A binder for this site on dihydrofolate reductase from Chloroflexota faces a mixed chemical problem. Aromatic and aliphatic side chains lie among acidic and basic ones, across loops and helices. Covering the greasy parts also strips water from nearby polar groups, which then need new partners.

The target sequence is: MKLSILVAMDEREGIGWRNRVPWYLPDDLKRFKQLTMGHHIIVGRKTFESIGRPLVGRRMIVLSRSQHAALAQEVVWADSLEKALTICRVAGENEVFIAGGAEVFRAALPLVQKLYVTRVLTVVEADTFFPPWEEREWQIVFRCYHPADEKHAYAFEFIDYIRQGL

The starting binder is a nanobody: QVKLEESGGGLVQAGRSLRLSCAASEHFSSLYVMGWFRQAPGKERESVAVIVVGDDKASYADSVKGRFTISRDNAKKTLYLQMNSLKPEDTAVYYCAAKYSYLNDDWSWGQGTQVTVSS

A model of the two together, with the target as the first chain:
């Protein structure tokens, strides 16, 4: 089973401001949907609360140390990343996606083999950042430039990485 | 689940201005993105202007840049579209729309308001 991170970040590796994504990039959202459709997505509780409800066609697992009214939202709760990954393995998953937030990325980053990065070619005000990582430890296997246009205030790149020299 | 209600549409002569308003049933702090879309007869619905609630960063369709301005009043829970130098090709039903989150692709839509620009 492959564990992957899927993240959009600015040029300073900012991922959020006041618990929100600081841009609107509909073609990034389309790519996110295409990559994750039919797969498990693991998110932290705050990220799930920001999403508001389960993503259609994806199996969501929400990481939280406490069990609240999560069953009313028709999602699976797990109190650790290891338990979430076990749920995915038992379900026969072949690729599970970590979609945030920063604490979940930090816990997952040592374990993942693949990063799907959207690099937003600007610097925005951010209070939440992707955890420290060494880009040289990763090999680029896909790169695609997307210009700013009438639907996109910023240009961005899709960059897929695989971990080098395991 | 946010309820959106547009107003301010009507018949207007080319070169004139209109201001559209959209009343929201919730504080904007619960919303992520708001915008105006339009649909002319026999055409697909298209984005006109979109604003990210947190930082007020806006994007505009090329056909309206420099003529239209999106803005909001948080206290009144109201989104605006100022439409200046109106052209007959701006004739459409204008819809207010909102999203709760980036990753969720569900839009909430208003009922729409007709704007008709006569030459």
């Amino acid at each position: 089973m492959k564990l992957s991170i899927l993240v959009a970040m600015d040029e300073r590796e900012g991922i959020g401001w006041r618990n929100r994504v600081p841009w609107y990039l509909p073609d990034d959202l389309k790519r996110f949907k295409q990559l994750t459709m039919g797969h498990h997505i693991i998110v932290g509780r705050k990220t799930f609360e920001s999403i508001g409800r389960p993503l259609v066609g994806r199996r969501m697992i929400v990481l939280s140390r406490s069990q609240h009214a999560a069953l009313a939202q028709e999602v699976v709760w797990a109190d650790s990343l290891e338990k979430a990954l076990t749920i995915c393995r038992v379900a026969g998953e072949n690729e599970v996606f970590i979609a945030g937030g920063a604490e979940v990325f930090r816990a997952a980053l040592p374990l993942v083999q693949k990063l799907y990065v959207t690099r937003v070619l600007t610097v925005v005000e951010a209070d939440t950042f992707f955890p420290p990582w060494e880009e040289r430890e990763w090999q680029i296997v896909f790169r695609c430039y997307h210009p700013a246009d009438e639907k996109h205030a910023y240009a961005f790149e899709f960059i897929d990485y695989i971990r080098q020299g395991l | 689940q946010v309820k959106l209600e547009e107003s301010g549409g009507g018949l207007v002569q080319a070169g004139r201005s209109l201001r559209l308003s959209c009343a929201a049933s919730e504080h904007f702090s619960s919303l992520y993105v708001m915008g105006w879309f339009r649909q002319a007869p026999g055409k697909e619905r298209e984005s006109v202007a979109v604003i990210v609630v947190g930082d007020d960063k806006a994007s505009y369709a090329d056909s309206v840049k420099g003529r239209f301005t999106i803005s909001r009043d948080n206290a009144k829970k109201t989104l605006y579209l100022q439409m200046n130098s109106l052209k007959p090709e701006d004739t459409a039903v204008y819809y207010c729309a909102a999203k709760y989150s980036y990753l969720n692709d569900d839009w909430s839509w208003g009922q729409g308001t007709q704007v008709t620009v006569s030459s």

Numbering runs sequentially along each chain, not by an antibody scheme, and CDR1, CDR2 and CDR3 are the nanobody's binding loops. Every structure here, and every gain, loss or tie, is computed rather than measured. Each variant is made from the running best, initially the starting design, and compared with it. Changes are always to the binder.

## Variant 1: Ser29

Ser29 to Leu alters a CDR1 residue whose backbone hydrogen-bonds to target Arg20. The predicted effect is neutral, and Ser stays. Leucine keeps the same bond, probably because it does not involve the binder's side chain.

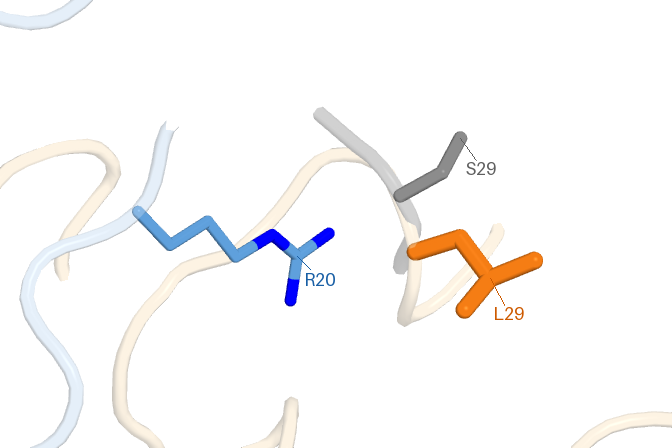
Ser29 to Leu beside target Arg20, with the old side chain gray, the new one orange and the target's residues blue. Each close-up shows one of several predicted models, with close polar atoms joined by dashes; only those that persist from model to model count as bonds in the text.

## Variant 2: Leu31, Ser59, Leu103

The changes are Leu31 to Phe, Ser59 to Ala and Leu103 to Asp, one per CDR. The Leu31 backbone bonds to target Arg20, Ser59 grazes target Glu150 and Lys151, and Leu103 rests against target Phe32, Ile51 and Leu55.

The modelled interface deteriorates sharply, and the variant is dropped. No reliable binding arrangement emerges. Putting aspartate in a hydrophobic patch is a plausible cause, though it is not tested alone.

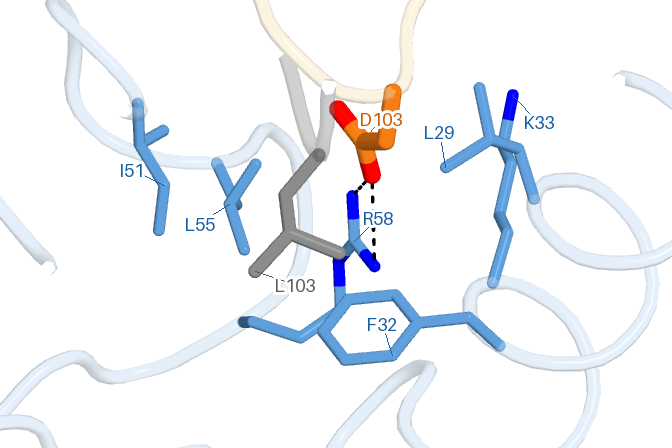
Leu103 to Asp, with target residues including Phe32, Ile51 and Leu55.

## Variant 3: Ser30, Val33, Asp105

Ser30 to Asp and Val33 to Phe in CDR1 join Asp105 to Met in CDR3. Ser30 brushes target Arg20, Val33 lies against target Tyr24, and Asp105 forms a salt bridge with target Lys33.

This variant is predicted to bind far worse and is discarded. It cannot be placed with confidence, so crowding by phenylalanine and loss of the salt bridge are only possible explanations.

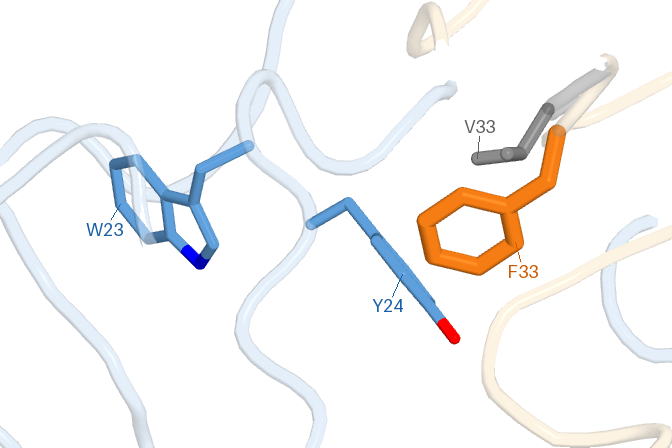
Val33 to Phe, laid onto the earlier design's pose beside target Trp23 and Tyr24.

## Variant 4: Val52, Ser101, Asp106

Val52 to Leu in CDR2 accompanies Ser101 to Ala and Asp106 to Glu in CDR3. Val52 contacts target Tyr24, Ser101 touches target Ile51 and bonds to its backbone, and Asp106 makes a salt bridge with target Arg53.

The modelled interface improves, making this the running best. Leu52 now meets target Trp23, Ala101 sits against target Ser50 and Ile51, and Glu106 hardly reaches Arg53. Elsewhere, binder Lys57 and Asp105 gain hydrogen bonds to target Tyr154 and the target Val56 backbone, respectively, while some packing on target Tyr24 and Leu55 disappears. The gain may reflect an overall resettling.

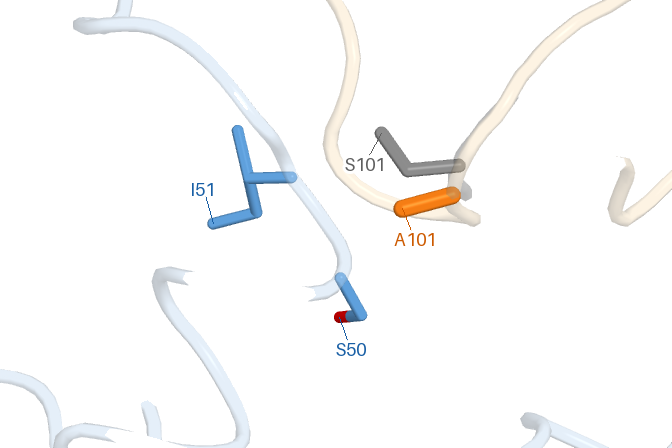
Ser101 to Ala beside target Ser50 and Ile51.

## Variant 5: Leu52, Tyr102

Leu52 to Phe is paired with Tyr102 to Asn in CDR3. Leu52 touches target Trp23. Tyr102 nestles among target Val21, Trp23, Tyr24 and Leu29, hydrogen-bonding to the target's Asp28 and Leu25 backbone.

The result is expected to be a much weaker binder and is set aside. Its placement is uncertain. Asparagine seems too short to replace tyrosine's contacts, but the bulkier Phe52 could also contribute.

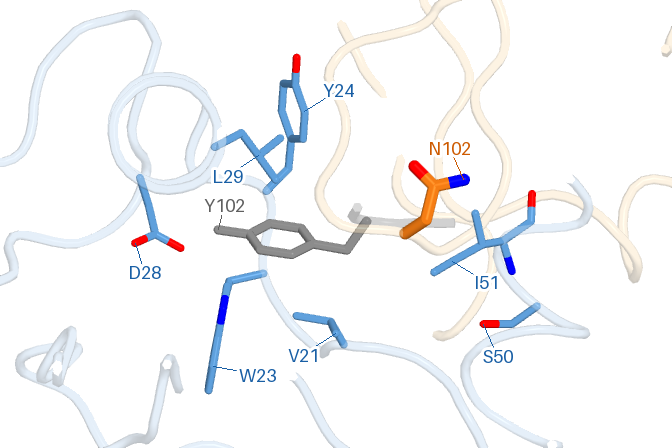
Tyr102 to Asn, laid onto the earlier design's pose near target Val21, Trp23, Tyr24 and Asp28.

## Variant 6: Tyr32

Tyr32 to Ile replaces a CDR1 ring that lies against target Arg20 and Val21 and bonds to the target Trp23 backbone. By the model, this variant is far less likely to bind, so Tyr stays. No dependable complex emerges, suggesting that a branched hydrocarbon cannot stand in for the flat ring and its hydroxyl.

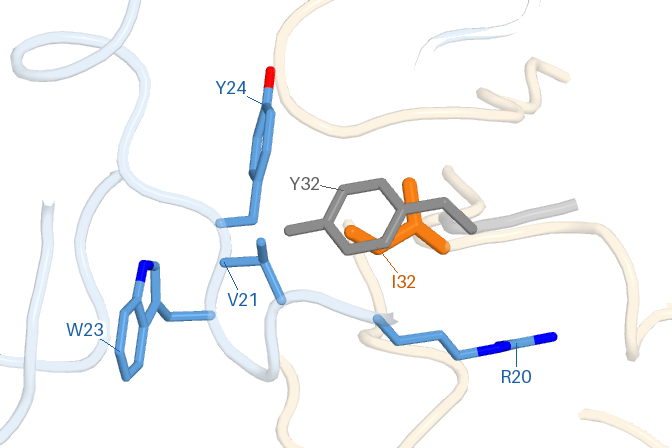
Tyr32 to Ile with target Arg20, Val21, Trp23 and Tyr24.

## Variant 7: Tyr102

Tyr102 to Asp changes only the tyrosine that reaches past target Val21 and Trp23 to bond with target Asp28. The predicted effect is strongly negative, and the change is rejected. The binder has no trustworthy placement. Aspartate probably forfeits the ring's packing and may also be repelled by Asp28.

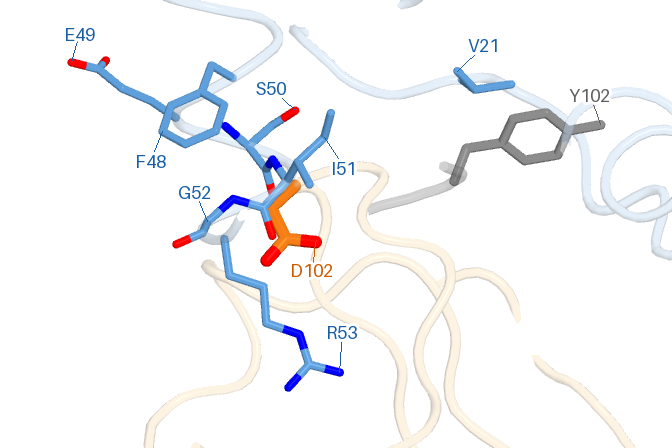
Tyr102 to Asp, laid onto the earlier design's pose, with target Val21, Ser50, Ile51 and Arg53.

## Variant 8: Gly54, Asp55, Lys57

CDR2 receives Gly54 to Val, Asp55 to Asn and Lys57 to Val. Gly54 skims target Arg20, Asp55 has no steady partner, and Lys57 both touches and hydrogen-bonds to target Tyr154.

Predicted to bind better, this variant becomes the running best. Val54 contacts target Trp17 and Arg20, Asn55 grazes target Pro22, and Val57 only brushes target Ala153 and Tyr154. Binder Leu52 also reaches target Tyr24, while binder Asp105 loses its bond to target Val56. New nonpolar contact at position 54 may outweigh the losses, though its share is not isolated.

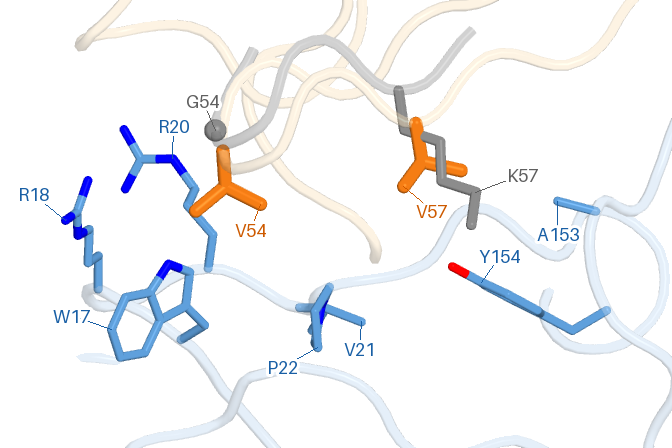
Gly54 to Val and Lys57 to Val, with target Trp17, Arg20, Ala153 and Tyr154.

## Variant 9: Ser59, Asn104

Here Ser59 to Asn comes with Asn104 to Asp in CDR3. Ser59 lightly touches target Glu150 and Ala153, and Asn104 bonds to the target Ile51 backbone.

The predicted effect is positive, and both changes are carried forward. Asn59 bonds to the Glu150 backbone and rests on Ala153, while Asp104 forms a salt bridge with target Arg53. Either the longer amide or the complementary charge could explain the gain, which comes despite binder Leu52 leaving target Tyr24.

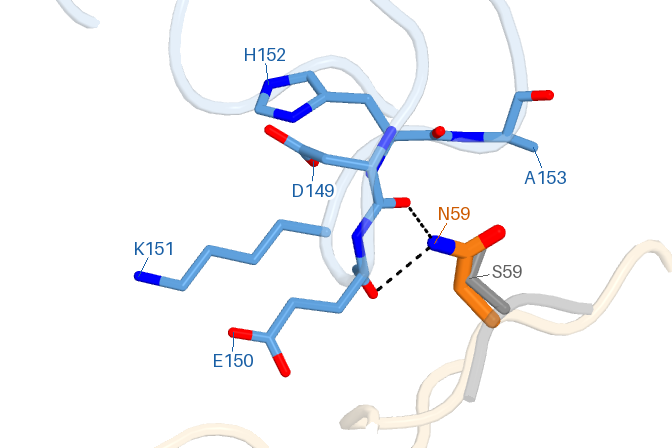
Ser59 to Asn beside the target loop from Asp149 to Ala153.

## Variant 10: Val54

Val54 to Lys alters the residue now lying against target Trp17, Arg18 and Arg20. The modelled interface deteriorates, so Val remains. Lysine keeps only the Trp17 contact, plausibly because its positive charge is unwelcome beside the arginines.

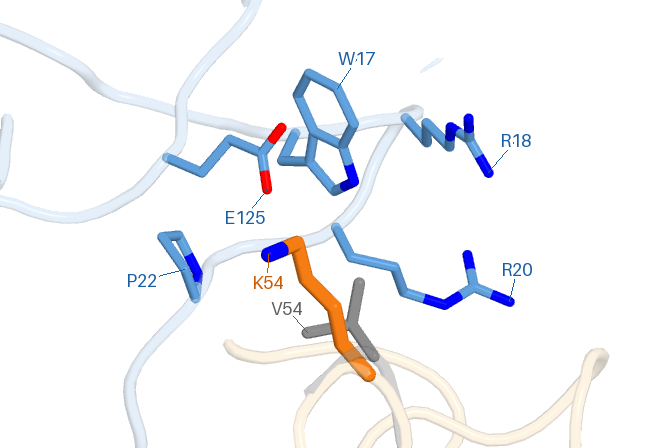
Val54 to Lys near target Trp17, Arg18 and Arg20.

## Variant 11: Ser30

Ser30 to Thr adds a methyl group to a residue that scarcely meets target Arg20. Predicted binding is essentially unchanged, and Ser is retained. Threonine makes the same glancing contact, so the methyl probably finds little to engage.

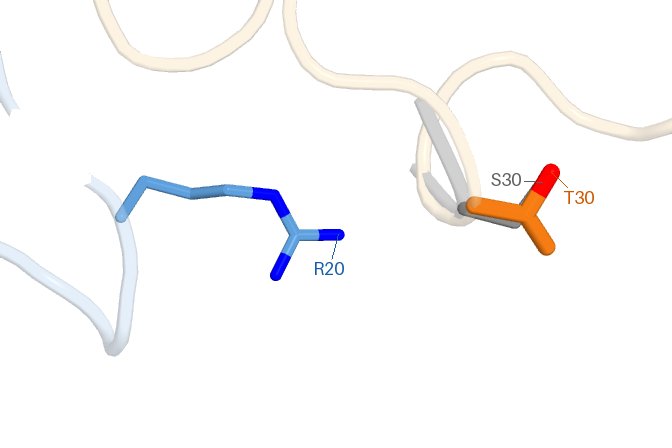
Ser30 to Thr beside target Arg20.

## Variant 12: Val33, Tyr102

Val33 to Met is combined with Tyr102 to Leu. Val33 touches target Tyr24, while Tyr102 contacts target Val21, Trp23, Tyr24 and Leu29 and bonds to target Asp28.

This is expected to be a weaker binder and is not kept. Met33 still meets Tyr24, but Leu102 holds only Val21 and Leu29. Losing tyrosine's aromatic contacts and hydrogen bond is the likelier cause, despite new bonds from binder Tyr32 and Asn55 to the target backbone.

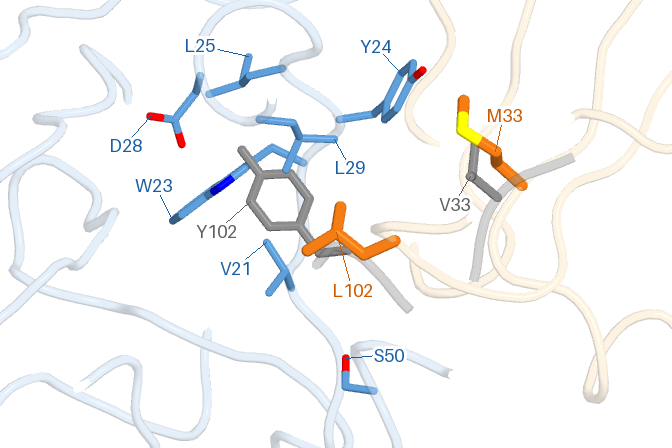
Tyr102 to Leu and Val33 to Met, with target Val21, Tyr24, Asp28 and Leu29.

## Variant 13: Tyr32, Leu52, Val57

The changes are Tyr32 to Glu, Leu52 to Phe and Val57 to Leu. Tyr32 engages the target's Arg20, Val21 and Trp23 backbone, Leu52 leans on Trp23, and Val57 skims target Ala153 and Tyr154.

The variant is predicted to bind much worse and is dropped. No convincing complex is found. Losing Tyr32 could suffice, as in variant 6, although Phe52 is again a suspect.

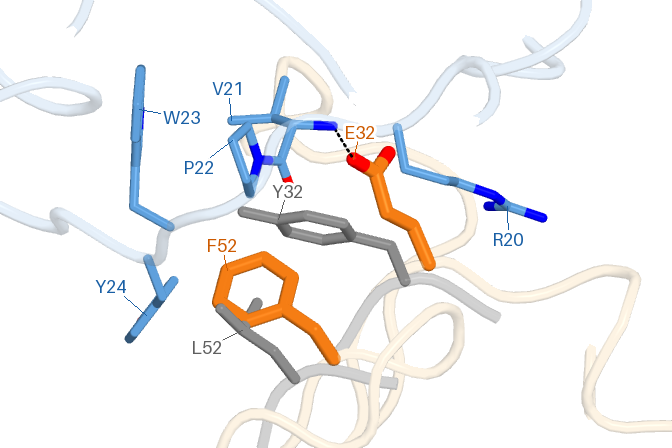
Tyr32 to Glu and Leu52 to Phe, with target Arg20 through Tyr24.

## Variant 14: Val57, Ala101, Tyr102

Val57 to Leu now accompanies Ala101 to Leu and Tyr102 to Val. Val57 grazes target Ala153 and Tyr154, Ala101 meets target Ser50 and Ile51, and Tyr102 spans from target Val21 to Asp28.

By the model, binding is less likely, and the running best stands. Leu57 rests on Tyr154 and Leu101 on target Ile51 and Gly52, but Val102 retains only target Val21 and Leu29. As in variant 12, an aliphatic residue seems to do only part of tyrosine's job.

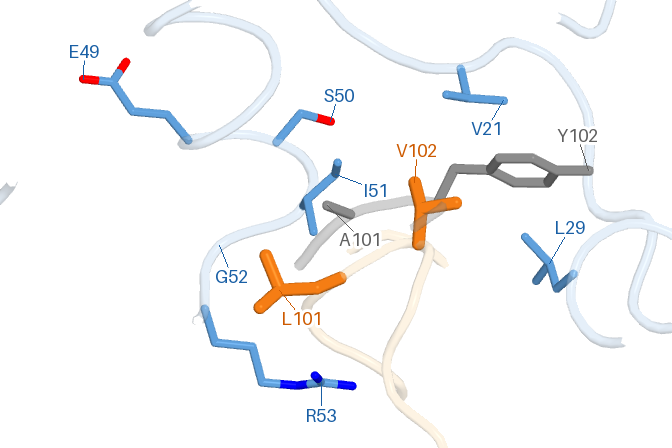
Tyr102 to Val and Ala101 to Leu, with target Val21, Leu29, Ile51 and Gly52.

## Variant 15: Asn59, Trp107

Asn59 to Ser is paired with Trp107 to Phe in CDR3. Asn59 bonds to the target Glu150 backbone and touches target Ala153, and Trp107 lies against target Tyr24.

The predicted effect is negative, so neither change is adopted. Ser59 loses the hydrogen bond, while Phe107 still contacts Tyr24. The missing bond, the smaller ring or both could be responsible.

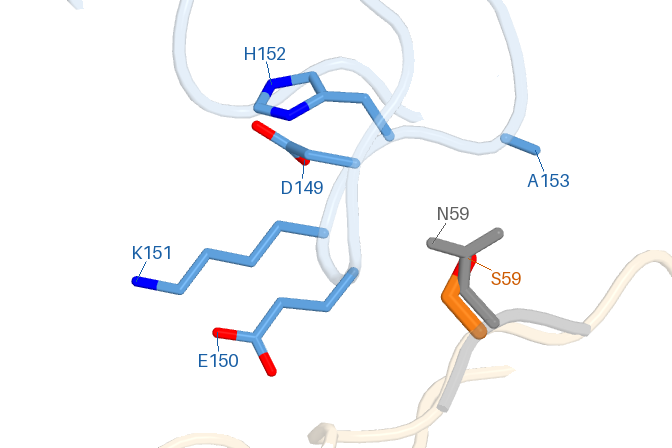
Asn59 to Ser beside target Glu150, Lys151 and Ala153.

## Variant 16: Leu52

Leu52 to Val restores the starting residue where leucine touches target Trp23. The result is expected to be a stronger binder and becomes the running best.

Val52 contacts target Pro22, Trp23 and Tyr24. Binder Tyr32 trades packing on target Arg20 for Trp23 and Tyr24, binder Ser30 gains a backbone bond to Arg20, and binder Tyr102 leaves Tyr24. The smaller side chain probably lets this target loop fit more snugly. A change inherited from a successful combination, as Leu52 is, can be worth retesting alone.

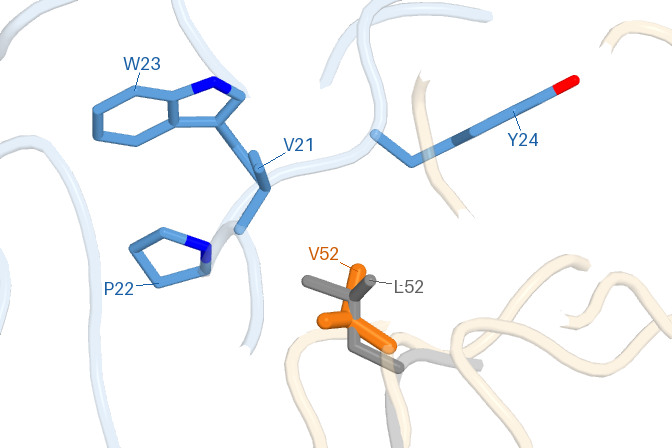
Leu52 to Val beside target Val21 through Tyr24.

## Variant 17: Asn59, Tyr100

Asn59 to Ser comes with Tyr100 to Arg in CDR3. Asn59 bonds to the target Glu150 backbone and lies along target Lys151, His152 and Ala153, while Tyr100 brushes target Arg20 and Ser50.

Predicted binding holds about level, and the running best stays. Both new residues make only faint contacts, and the binder Glu106 backbone gains a bond to target Arg53. Either the Asn59 bond is dispensable here or something offsets its loss.

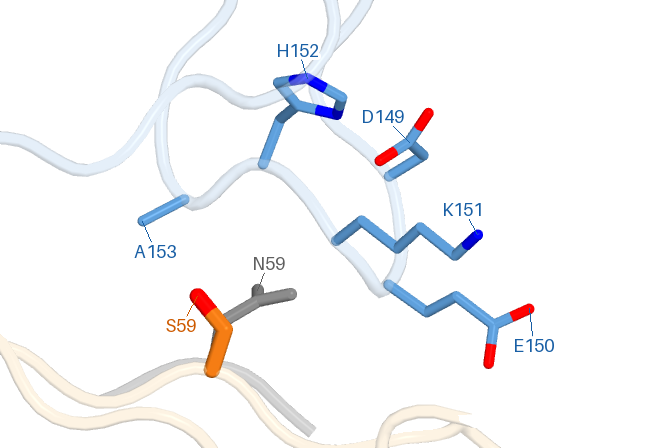
Asn59 to Ser with target Asp149 through Ala153.

## Variant 18: Tyr100

Tyr100 to Arg is made alone, at the edge of target Arg20 and Ser50. The predicted effect is neutral, so Tyr remains. Arg100 stays peripheral, and the binder Glu106 bond reappears without evident benefit. Asn59 to Ser therefore seems to cost little in variant 17. That points toward Trp107 to Phe as the liability in variant 15, although position 52 differs between those backgrounds.

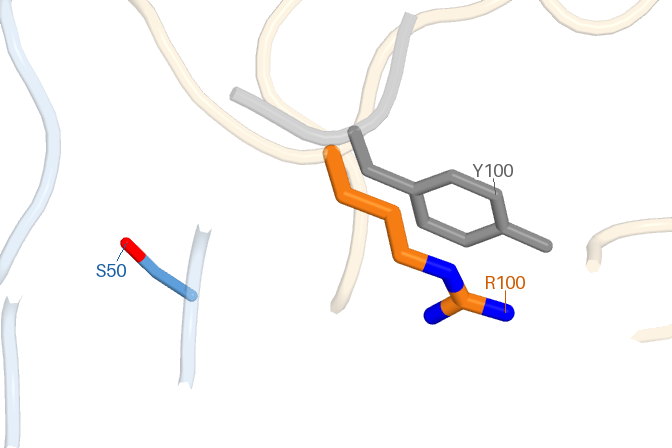
Tyr100 to Arg beside target Ser50.

## The resulting design

The overall best is variant 16: QVKLEESGGGLVQAGRSLRLSCAASEHFSSLYVMGWFRQAPGKERESVAVIVVVNDVANYADSVKGRFTISRDNAKKTLYLQMNSLKPEDTAVYYCAAKYAYLDDEWSWGQGTQVTVSS

It carries Gly54 to Val, Asp55 to Asn, Lys57 to Val, Ser59 to Asn, Ser101 to Ala, Asn104 to Asp and Asp106 to Glu. It is predicted to bind far better than the start, with a confidently modelled interface.

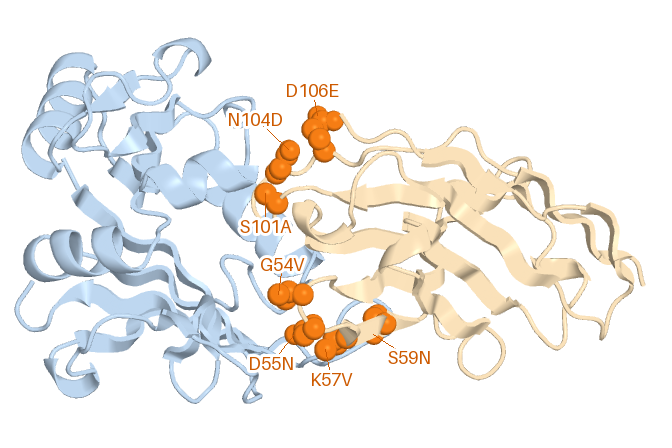
The final complex, with the target pale blue, the binder pale orange and side chains that differ from the start as orange spheres.

## What this target wants

The predictions most clearly favor tyrosine at binder positions 32 and 102, where rings cover the target loop around Val21 and Trp23 while hydrogen-bonding to its backbone and, from position 102, to target Asp28. They also favor compact valines at binder positions 52 and 54, against the target stretch from Trp17 to Tyr24.

With less certainty, because the changes come in groups, they favor binder Val33 and Trp107 around target Tyr24, a small Ala101 against target Ser50 and Ile51, a hydrophobic Leu103 by target Phe32, and an acidic Asp104 facing target Arg53. Binder Asn59 reaches the target Glu150 backbone but appears replaceable by serine, and binder positions 29, 30 and 100 tolerate Leu, Thr and Arg, respectively.

The predictions argue against replacing either key tyrosine with an aliphatic or short polar residue, enlarging binder position 52, putting lysine at 54 beside the target's arginines and, more tentatively, placing an acid at 103.